The target is a DUF1840 domain-containing protein from Pseudomonadota.

Target sequence: MLVTFRTPAYADIMMFGDIAVQLLKLMGHSGTVPGALLAEDIPEALDRLKKAIAAQPAAVPEQEKKDRDNEEEEEEDKETEPPVSLAHRALPLIELLTAAAAARCDVLWDR

Starting antibody Fv, with heavy chain (HC) and light chain (LC) each numbered sequentially: VH: QVQLQESGPGLVKPSETLSLTCTVSGFPVSKHLWHWVRQAPGKGLEWLGVIFPNEAAHYNTPFTSRLTISVDTSKNQFSLKLSSVTAADTAVYYCARLEDNAFAHWGQGTLVTVSS VL: EIVLTQSPDFQSVTPKEKVTITCRASQSVILLLHWYQQKPDQSPKLLIKHADERLSGIPSRFSGSGSGTDFTLTINSLEAEDAATYYCQQSDSIPLTFGQGTKLEIK

Computed backbone of the complex, before any changes:
Amino acid sequence: MLVTFRTPAYADIMMFGDIAVQLLKLMGHSGTVPGALLAEDIPEALDRLKKAIAAQPAAVPEQEKKDRDNEEEEEEDKETEPPVSLAHRALPLIELLTAAAAARCDVLWDR
Amino acid sequence: QVQLQESGPGLVKPSETLSLTCTVSGFPVSKHLWHWVRQAPGKGLEWLGVIFPNEAAHYNTPFTSRLTISVDTSKNQFSLKLSSVTAADTAVYYCARLEDNAFAHWGQGTLVTVSS
Amino acid sequence: EIVLTQSPDFQSVTPKEKVTITCRASQSVILLLHWYQQKPDQSPKLLIKHADERLSGIPSRFSGSGSGTDFTLTINSLEAEDAATYYCQQSDSIPLTFGQGTKLEIK
Repeated sequence: MLVTFRTPAYADIMMFGDIAVQLLKLMGHSGTVPGALLAEDIPEALDRLKKAIAAQPAAVPEQEKKDRDNEEEEEEDKETEPPVSLAHRALPLIELLTAAAAARCDVLWDR
Repeated sequence: QVQLQESGPGLVKPSETLSLTCTVSGFPVSKHLWHWVRQAPGKGLEWLGVIFPNEAAHYNTPFTSRLTISVDTSKNQFSLKLSSVTAADTAVYYCARLEDNAFAHWGQGTLVTVSS
Repeated sequence: EIVLTQSPDFQSVTPKEKVTITCRASQSVILLLHWYQQKPDQSPKLLIKHADERLSGIPSRFSGSGSGTDFTLTINSLEAEDAATYYCQQSDSIPLTFGQGTKLEIK
């Protein structure tokens, strides 16, 4: 399942829905899809997200941890690949939110 | 393969307006953010401003009263006008495209000299 | 405004030596710190984005590290073609800002 974030100030970005919801919750949002963030609310949401990411830059997204754990239990034989950190996955959304705040545009997301 | 190329007069008289155009190839100018950066001779890089797809612009604080960035979608170009120039505005001017938070695409730069 | 302070401003180096350039930000930029190489009469060239992600086509002797306020560009086994000025740049906050530059010359 993919979630798309849209704003007039930036190109659309897409990410897996569980990652999108996790990032939205770090911003202080409920994580509901579809949803919106008004331009006036973006600076506080962005600050929350940046602080959460700075506190754990190597953190692995919760859904990837669950999927990896389930796969390892079921198969037992694996070639471990390093997970992409939540901080790295957040960078495109941070860029979109930064542009939207500077241009004073709302952000919308949907499936 | 996005390509950027600056064009405009290389010499501008003090107190006049510096006007430059960046021609974009390989990507629609209406679909991304576009930046201007300058570099005075022997000095470092200075960010001037950005124009957004909705044609709003944001300028670095010292330039807020003198700088205008605009877009012409029919020519796939964006432009810079800097009014009331002095010798301190002598620099190489670059247009650039931000991709994944970093400037991956730059024009070749054009030297503008402010002199009588 | 976020000030980026590079060190050193200038370094004369011998080929094959390891070179380390630092960039200190006046406040946290998380991973939004990028490195550029600029040779005389050329545009800046992006080497490393997001503190540690080397772009395709950049030699593996270039590496970046750091997060928050302290960042490092490392050139392992310097080559003559690496003589250039190097800049860090942050994209955490508008206005976007650059470090003052580090000039490397070959001895």

Nothing here is measured in a lab: every structure and every outcome is a model's prediction.

Problem 1. What do HC F52->R / LC D92->A, in CDR-H2 and CDR-L3, do to the starting design, our first parent?

Solution. The model finds this mutant far less likely to bind. In the parent, HC F52 rests among target A9, A99, A102 and A103, while LC D92 forms a salt bridge and a backbone hydrogen bond with target K50. The mutant cannot be placed reliably. Putting a charge among alanines and removing a salt bridge could each be costly.

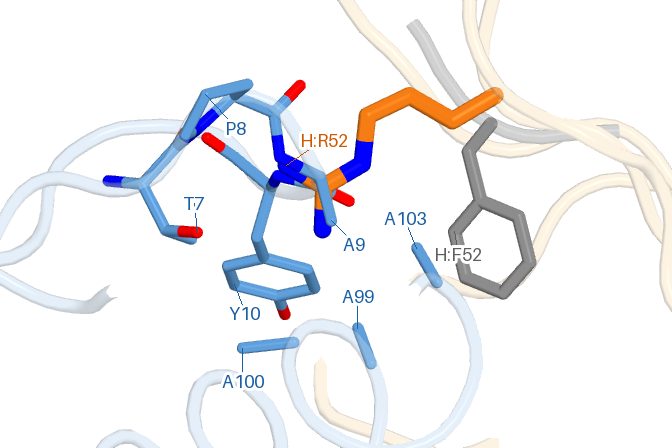
HC F52->R is overlaid on the parent's pose near target A9, A99 and A103, with the old side chain gray, the new one orange and target residues blue. Dashes in these pictures mark polar contacts in a single prediction; only those that persist from model to model count as bonds in the text.

Problem 2. How does LC I94->F, in CDR-L3, compare with the parent?

Solution. Predicted binding becomes far more likely, and this mutant is the new parent. The isoleucine only grazes target A102, whereas the phenylalanine lies against both T98 and A102 on the target helix. The larger ring probably fills space beside these small residues and buries more nonpolar surface.

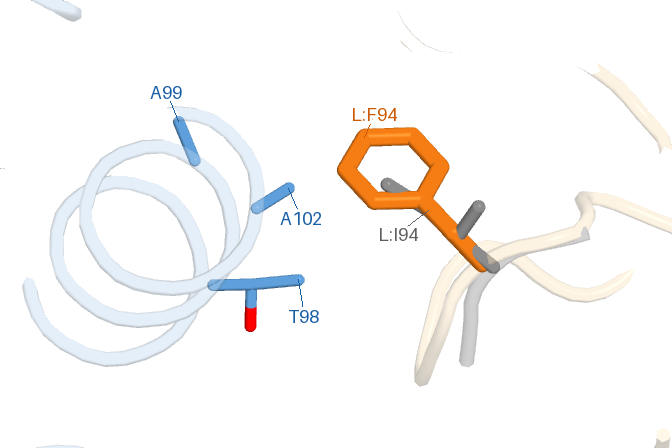
LC I94->F is shown with target T98, A99 and A102.

Problem 3. What follows from the neighboring CDR-L1 edits LC I30->E / LC L31->Y?

Solution. By the model, the chance of binding falls sharply, so the parent stays. There, LC I30 touches target I53 and A54, and LC L31 leans on target H88. No trustworthy pose emerges for the mutant. Glutamate may suit the nonpolar patch poorly and tyrosine may crowd the histidine, but their effects cannot be separated.

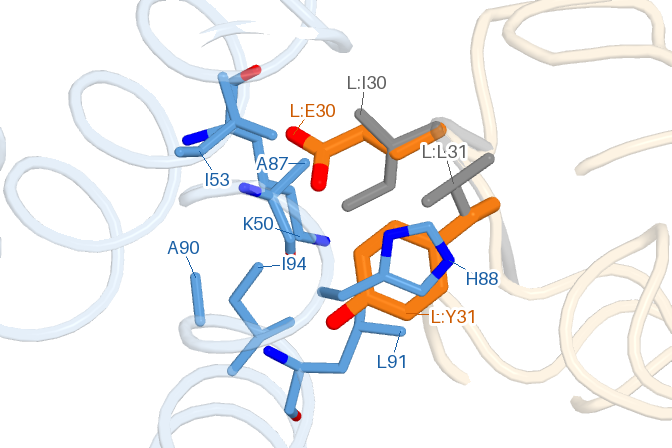
LC I30->E / LC L31->Y are overlaid on the parent's pose near target K50, I53, H88 and L91.

Problem 4. How does the design fare with HC L33->W / LC F94->Q, in CDR-H1 and CDR-L3?

Solution. It is computed to be far less likely to bind, and neither edit is kept. The tryptophan retains leucine's contact with target Y10 and also reaches target E95, which loses a hydrogen bond from HC N101. The glutamine gives up target T98 and only brushes A102. Both the lost ring at LC 94 and the added bulk at HC 33 are plausible causes.

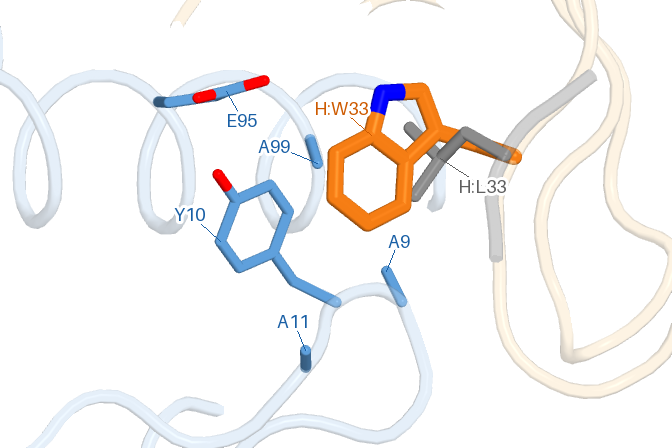
HC L33->W appears with target A9, Y10 and E95.

Problem 5. What is the effect of LC L31->W / LC F94->S, in CDR-L1 and CDR-L3?

Solution. The model rates binding far less likely, and the parent stands. The edits replace the leucine beside target H88 and the ring covering target T98 and A102. With no dependable pose, the new contacts are unknown. Serine is probably too small to stand in for the ring, and tryptophan may fit badly as well.

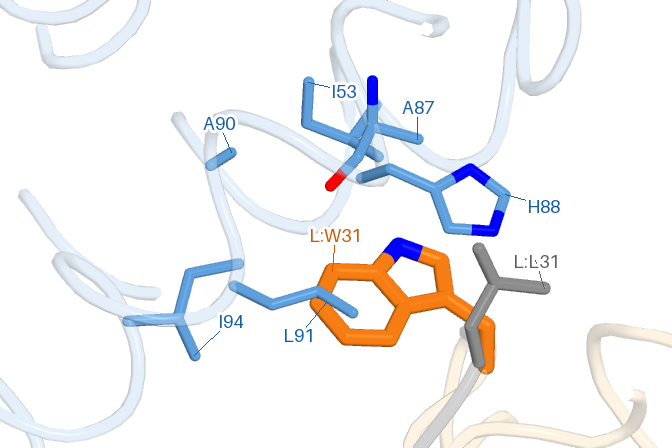
LC L31->W is overlaid on the parent's pose near target A87, H88 and L91.

Problem 6. What happens with HC N101->S, in CDR-H3?

Solution. The predicted likelihood of binding is about the same, so the parent is retained. Like asparagine, serine touches target E95 and hydrogen bonds to it, including through the backbone. Elsewhere, LC H50 gains a hydrogen bond to target E95 and LC L31 reaches target A87, but HC D100 now sits near the like charge of target E95. These changes may offset one another.

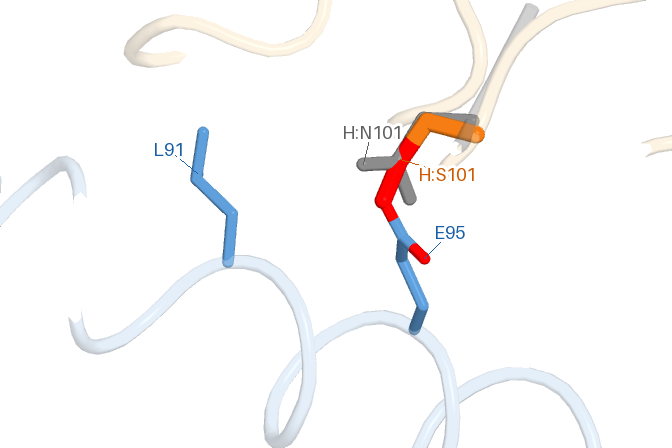
HC N101->S is shown beside target L91 and E95.

Problem 7. Where do LC I30->V / LC D52->F, in CDR-L1 and CDR-L2, leave the design?

Solution. It is less likely to bind, by the model, and both edits are dropped. Valine touches target K50 in place of I53 and A54. Phenylalanine meets target P61, whereas aspartate only skims target H88. That histidine gains a hydrogen bond with LC E53 but loses its contact with LC L31. The new contacts apparently fail to repay the lost CDR-L1 packing.

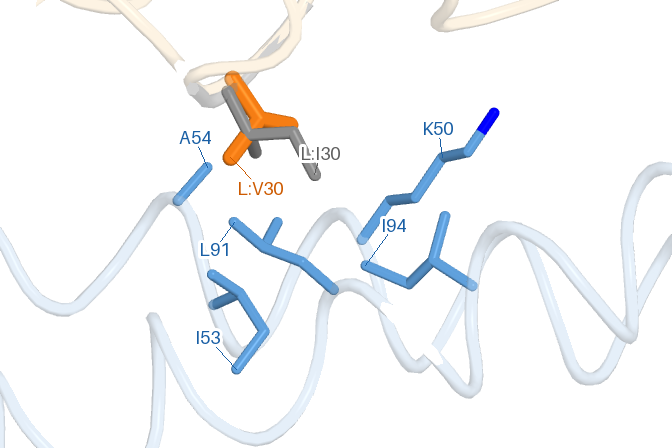
LC I30->V appears with target K50, I53 and A54.

Problem 8. What does HC F52->W, in CDR-H2, do on its own?

Solution. Modelled binding becomes far less likely, so phenylalanine stays. Its ring fits against target A9, A99, A102 and A103, while the tryptophan mutant has no convincing placement. Being aromatic is evidently not enough here, and the alanine patch may lack room for a larger ring system.

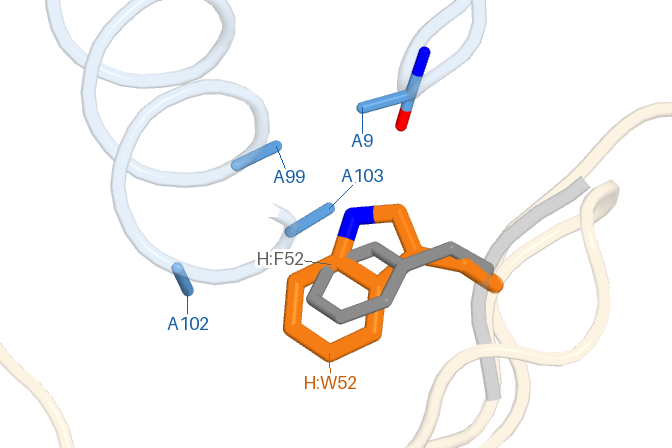
HC F52->W is shown among target A9, A99, A102 and A103.

Problem 9. How does HC H58->V, further along CDR-H2, compare?

Solution. The model sees essentially no change in the chance of binding, and the edit is not carried forward. Valine touches target A102 as histidine does, and HC A56 picks up a contact with target A103. This position seems not to depend on histidine's ring or polarity.

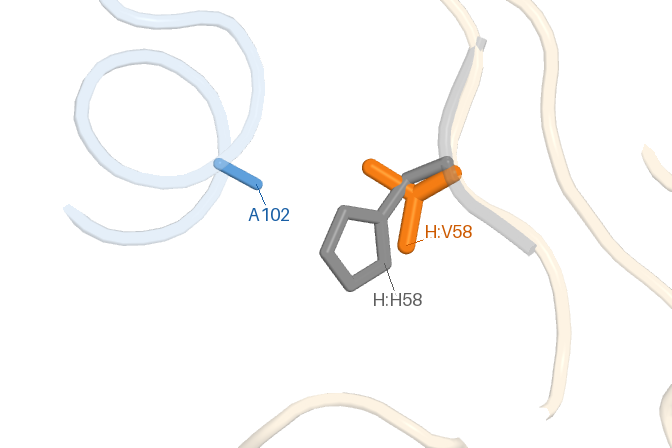
HC H58->V is drawn next to target A102.

Problem 10. What comes of pairing HC L98->K / HC N101->S in CDR-H3?

Solution. This mutant is more likely to bind, by the model, and becomes the parent with both edits. Leucine scarcely reaches target E95, but the long, positive lysine forms a salt bridge with it. HC S101 still touches target E95, though without the asparagine's hydrogen bonds. Since the serine edit alone is neutral in Problem 6, the lysine probably supplies the gain.

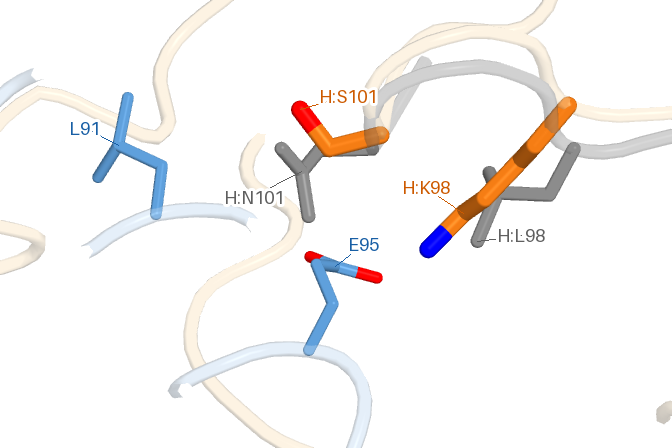
HC L98->K / HC N101->S are shown with target L91 and E95.

Problem 11. How does the design respond to LC S91->H, in CDR-L3?

Solution. Its computed chance of binding drops steeply, and serine is kept. The serine hardly meets target E95, whereas histidine presses against it, and the salt bridge from HC K98 disappears. LC I30 also shifts from target A54 to K50. The larger side chain probably displaces lysine from its charge partner, so an added contact can cost a more useful one.

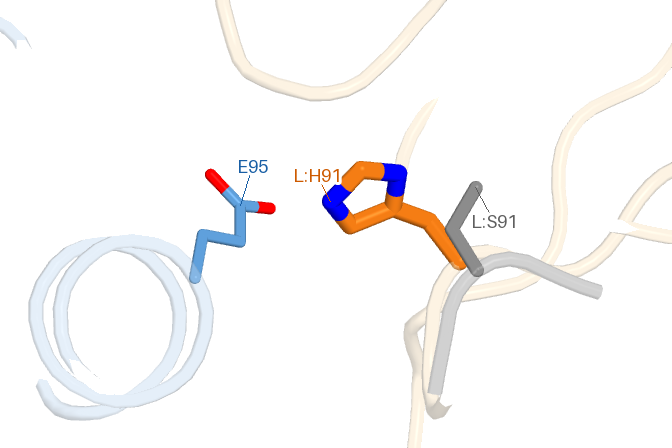
LC S91->H is drawn beside target E95.

Problem 12. What is the result of HC P53->I, in CDR-H2?

Solution. The model judges binding more likely, and the edit joins the parent. Proline touches only target A9. Isoleucine lies along target A9, Y10 and A11, and its backbone hydrogen bonds to that of A9. Next door, HC N54 gains a backbone-to-backbone hydrogen bond with target P8 and a contact with target A9. Proline restricts the chain and lacks an amide hydrogen, so replacing it plausibly lets the two loops pair.

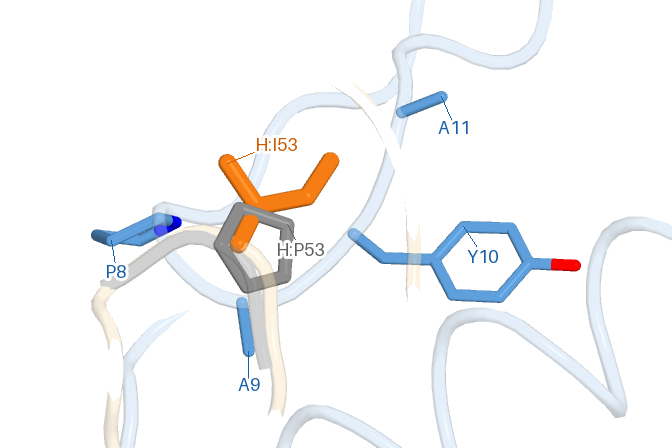
HC P53->I appears with target P8, A9, Y10 and A11.

Problem 13. What do HC L33->Q / LC E53->Y, in CDR-H1 and CDR-L2, do together?

Solution. The mutant is predicted to be about as likely to bind as the parent, which remains in place. Glutamine keeps only a trace of leucine's contact with target Y10. Tyrosine loses glutamate's hydrogen bond to target H88 and finds no lasting partner. Neither original contact appears essential, although the pairing could hide opposing effects.

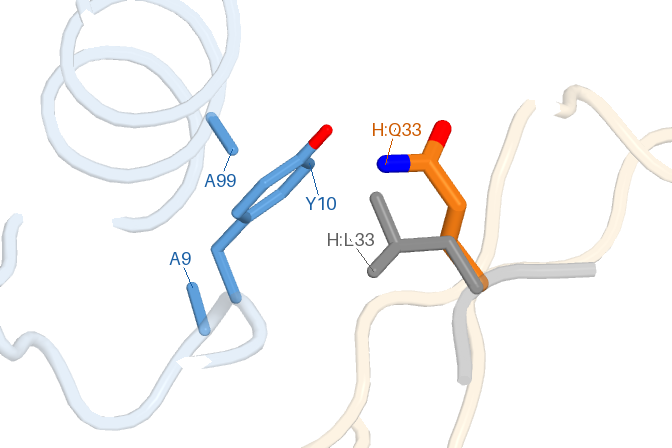
HC L33->Q is shown near target A9, Y10 and A99.

Problem 14. How does HC S101->Y, in CDR-H3, fare?

Solution. Binding is far less likely in the prediction, so serine stays. Tyrosine preserves the contact with target E95 and adds one with target P92, so the contacts do not explain the drop. Given that asparagine and serine are both tolerated, the ring may simply be too bulky here.

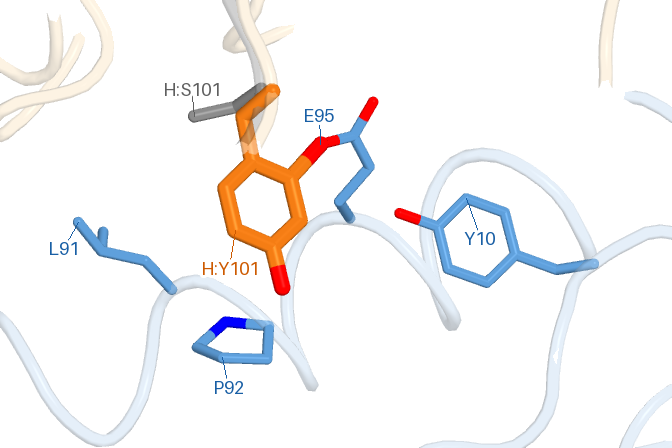
HC S101->Y appears with target Y10, L91, P92 and E95.

Problem 15. What happens with HC L33->K / LC D52->T, in CDR-H1 and CDR-L2?

Solution. By the model, this mutant is far less likely to bind, and the parent is unchanged. Lysine touches target Y10 as leucine does, and threonine loses only aspartate's faint contact with target H88. Such small differences do not account for the result. A partly buried charge at HC 33 is one possibility, but neither edit is tested alone.

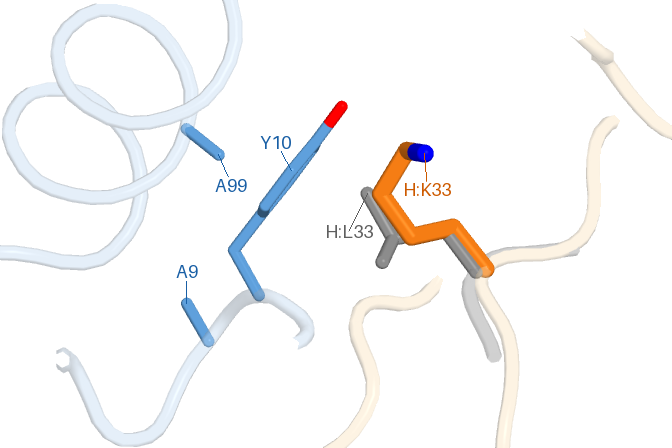
HC L33->K is drawn with target A9, Y10 and A99.

The best design overall is the mutant from Problem 12, carrying HC P53->I / HC L98->K / HC N101->S / LC I94->F. The model places it confidently and finds it far more likely to bind than the start.

Final sequences: VH: QVQLQESGPGLVKPSETLSLTCTVSGFPVSKHLWHWVRQAPGKGLEWLGVIFINEAAHYNTPFTSRLTISVDTSKNQFSLKLSSVTAADTAVYYCARKEDSAFAHWGQGTLVTVSS VL: EIVLTQSPDFQSVTPKEKVTITCRASQSVILLLHWYQQKPDQSPKLLIKHADERLSGIPSRFSGSGSGTDFTLTINSLEAEDAATYYCQQSDSFPLTFGQGTKLEIK

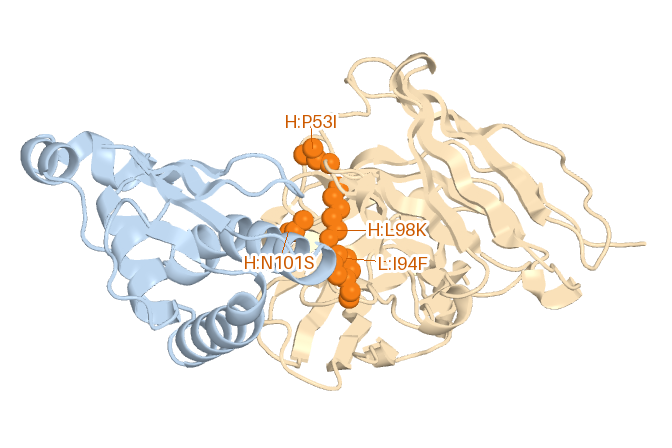
The whole final complex is shown with the target pale blue, the binder pale orange and the side chains that differ from the start as orange spheres.

Against this target, the predictions favor closely fitted nonpolar side chains supported by well-placed charges. Phenylalanine suits both HC 52, on the target's alanine patch, and LC 94, over target T98 and A102. Isoleucine at HC 53 allows backbone pairing with the target loop at P8 and A9. Lysine at HC 98 complements target E95, with small polar residues nearby at HC 101 and LC 91. The favored design also keeps aliphatic residues at LC 30 to 32 against the target helices and aspartate at LC 92 opposite target K50, though none of these is tested alone. HC 58 and LC 53 appear more forgiving.

The predictions disfavor extra bulk at HC 52 and rings at LC 91 or HC 101, beside target E95. With less certainty, because the edits come in pairs, they also argue against charge at HC 52 or LC 30, large aromatics at LC 31, polar replacements at LC 94, and tryptophan or lysine at HC 33.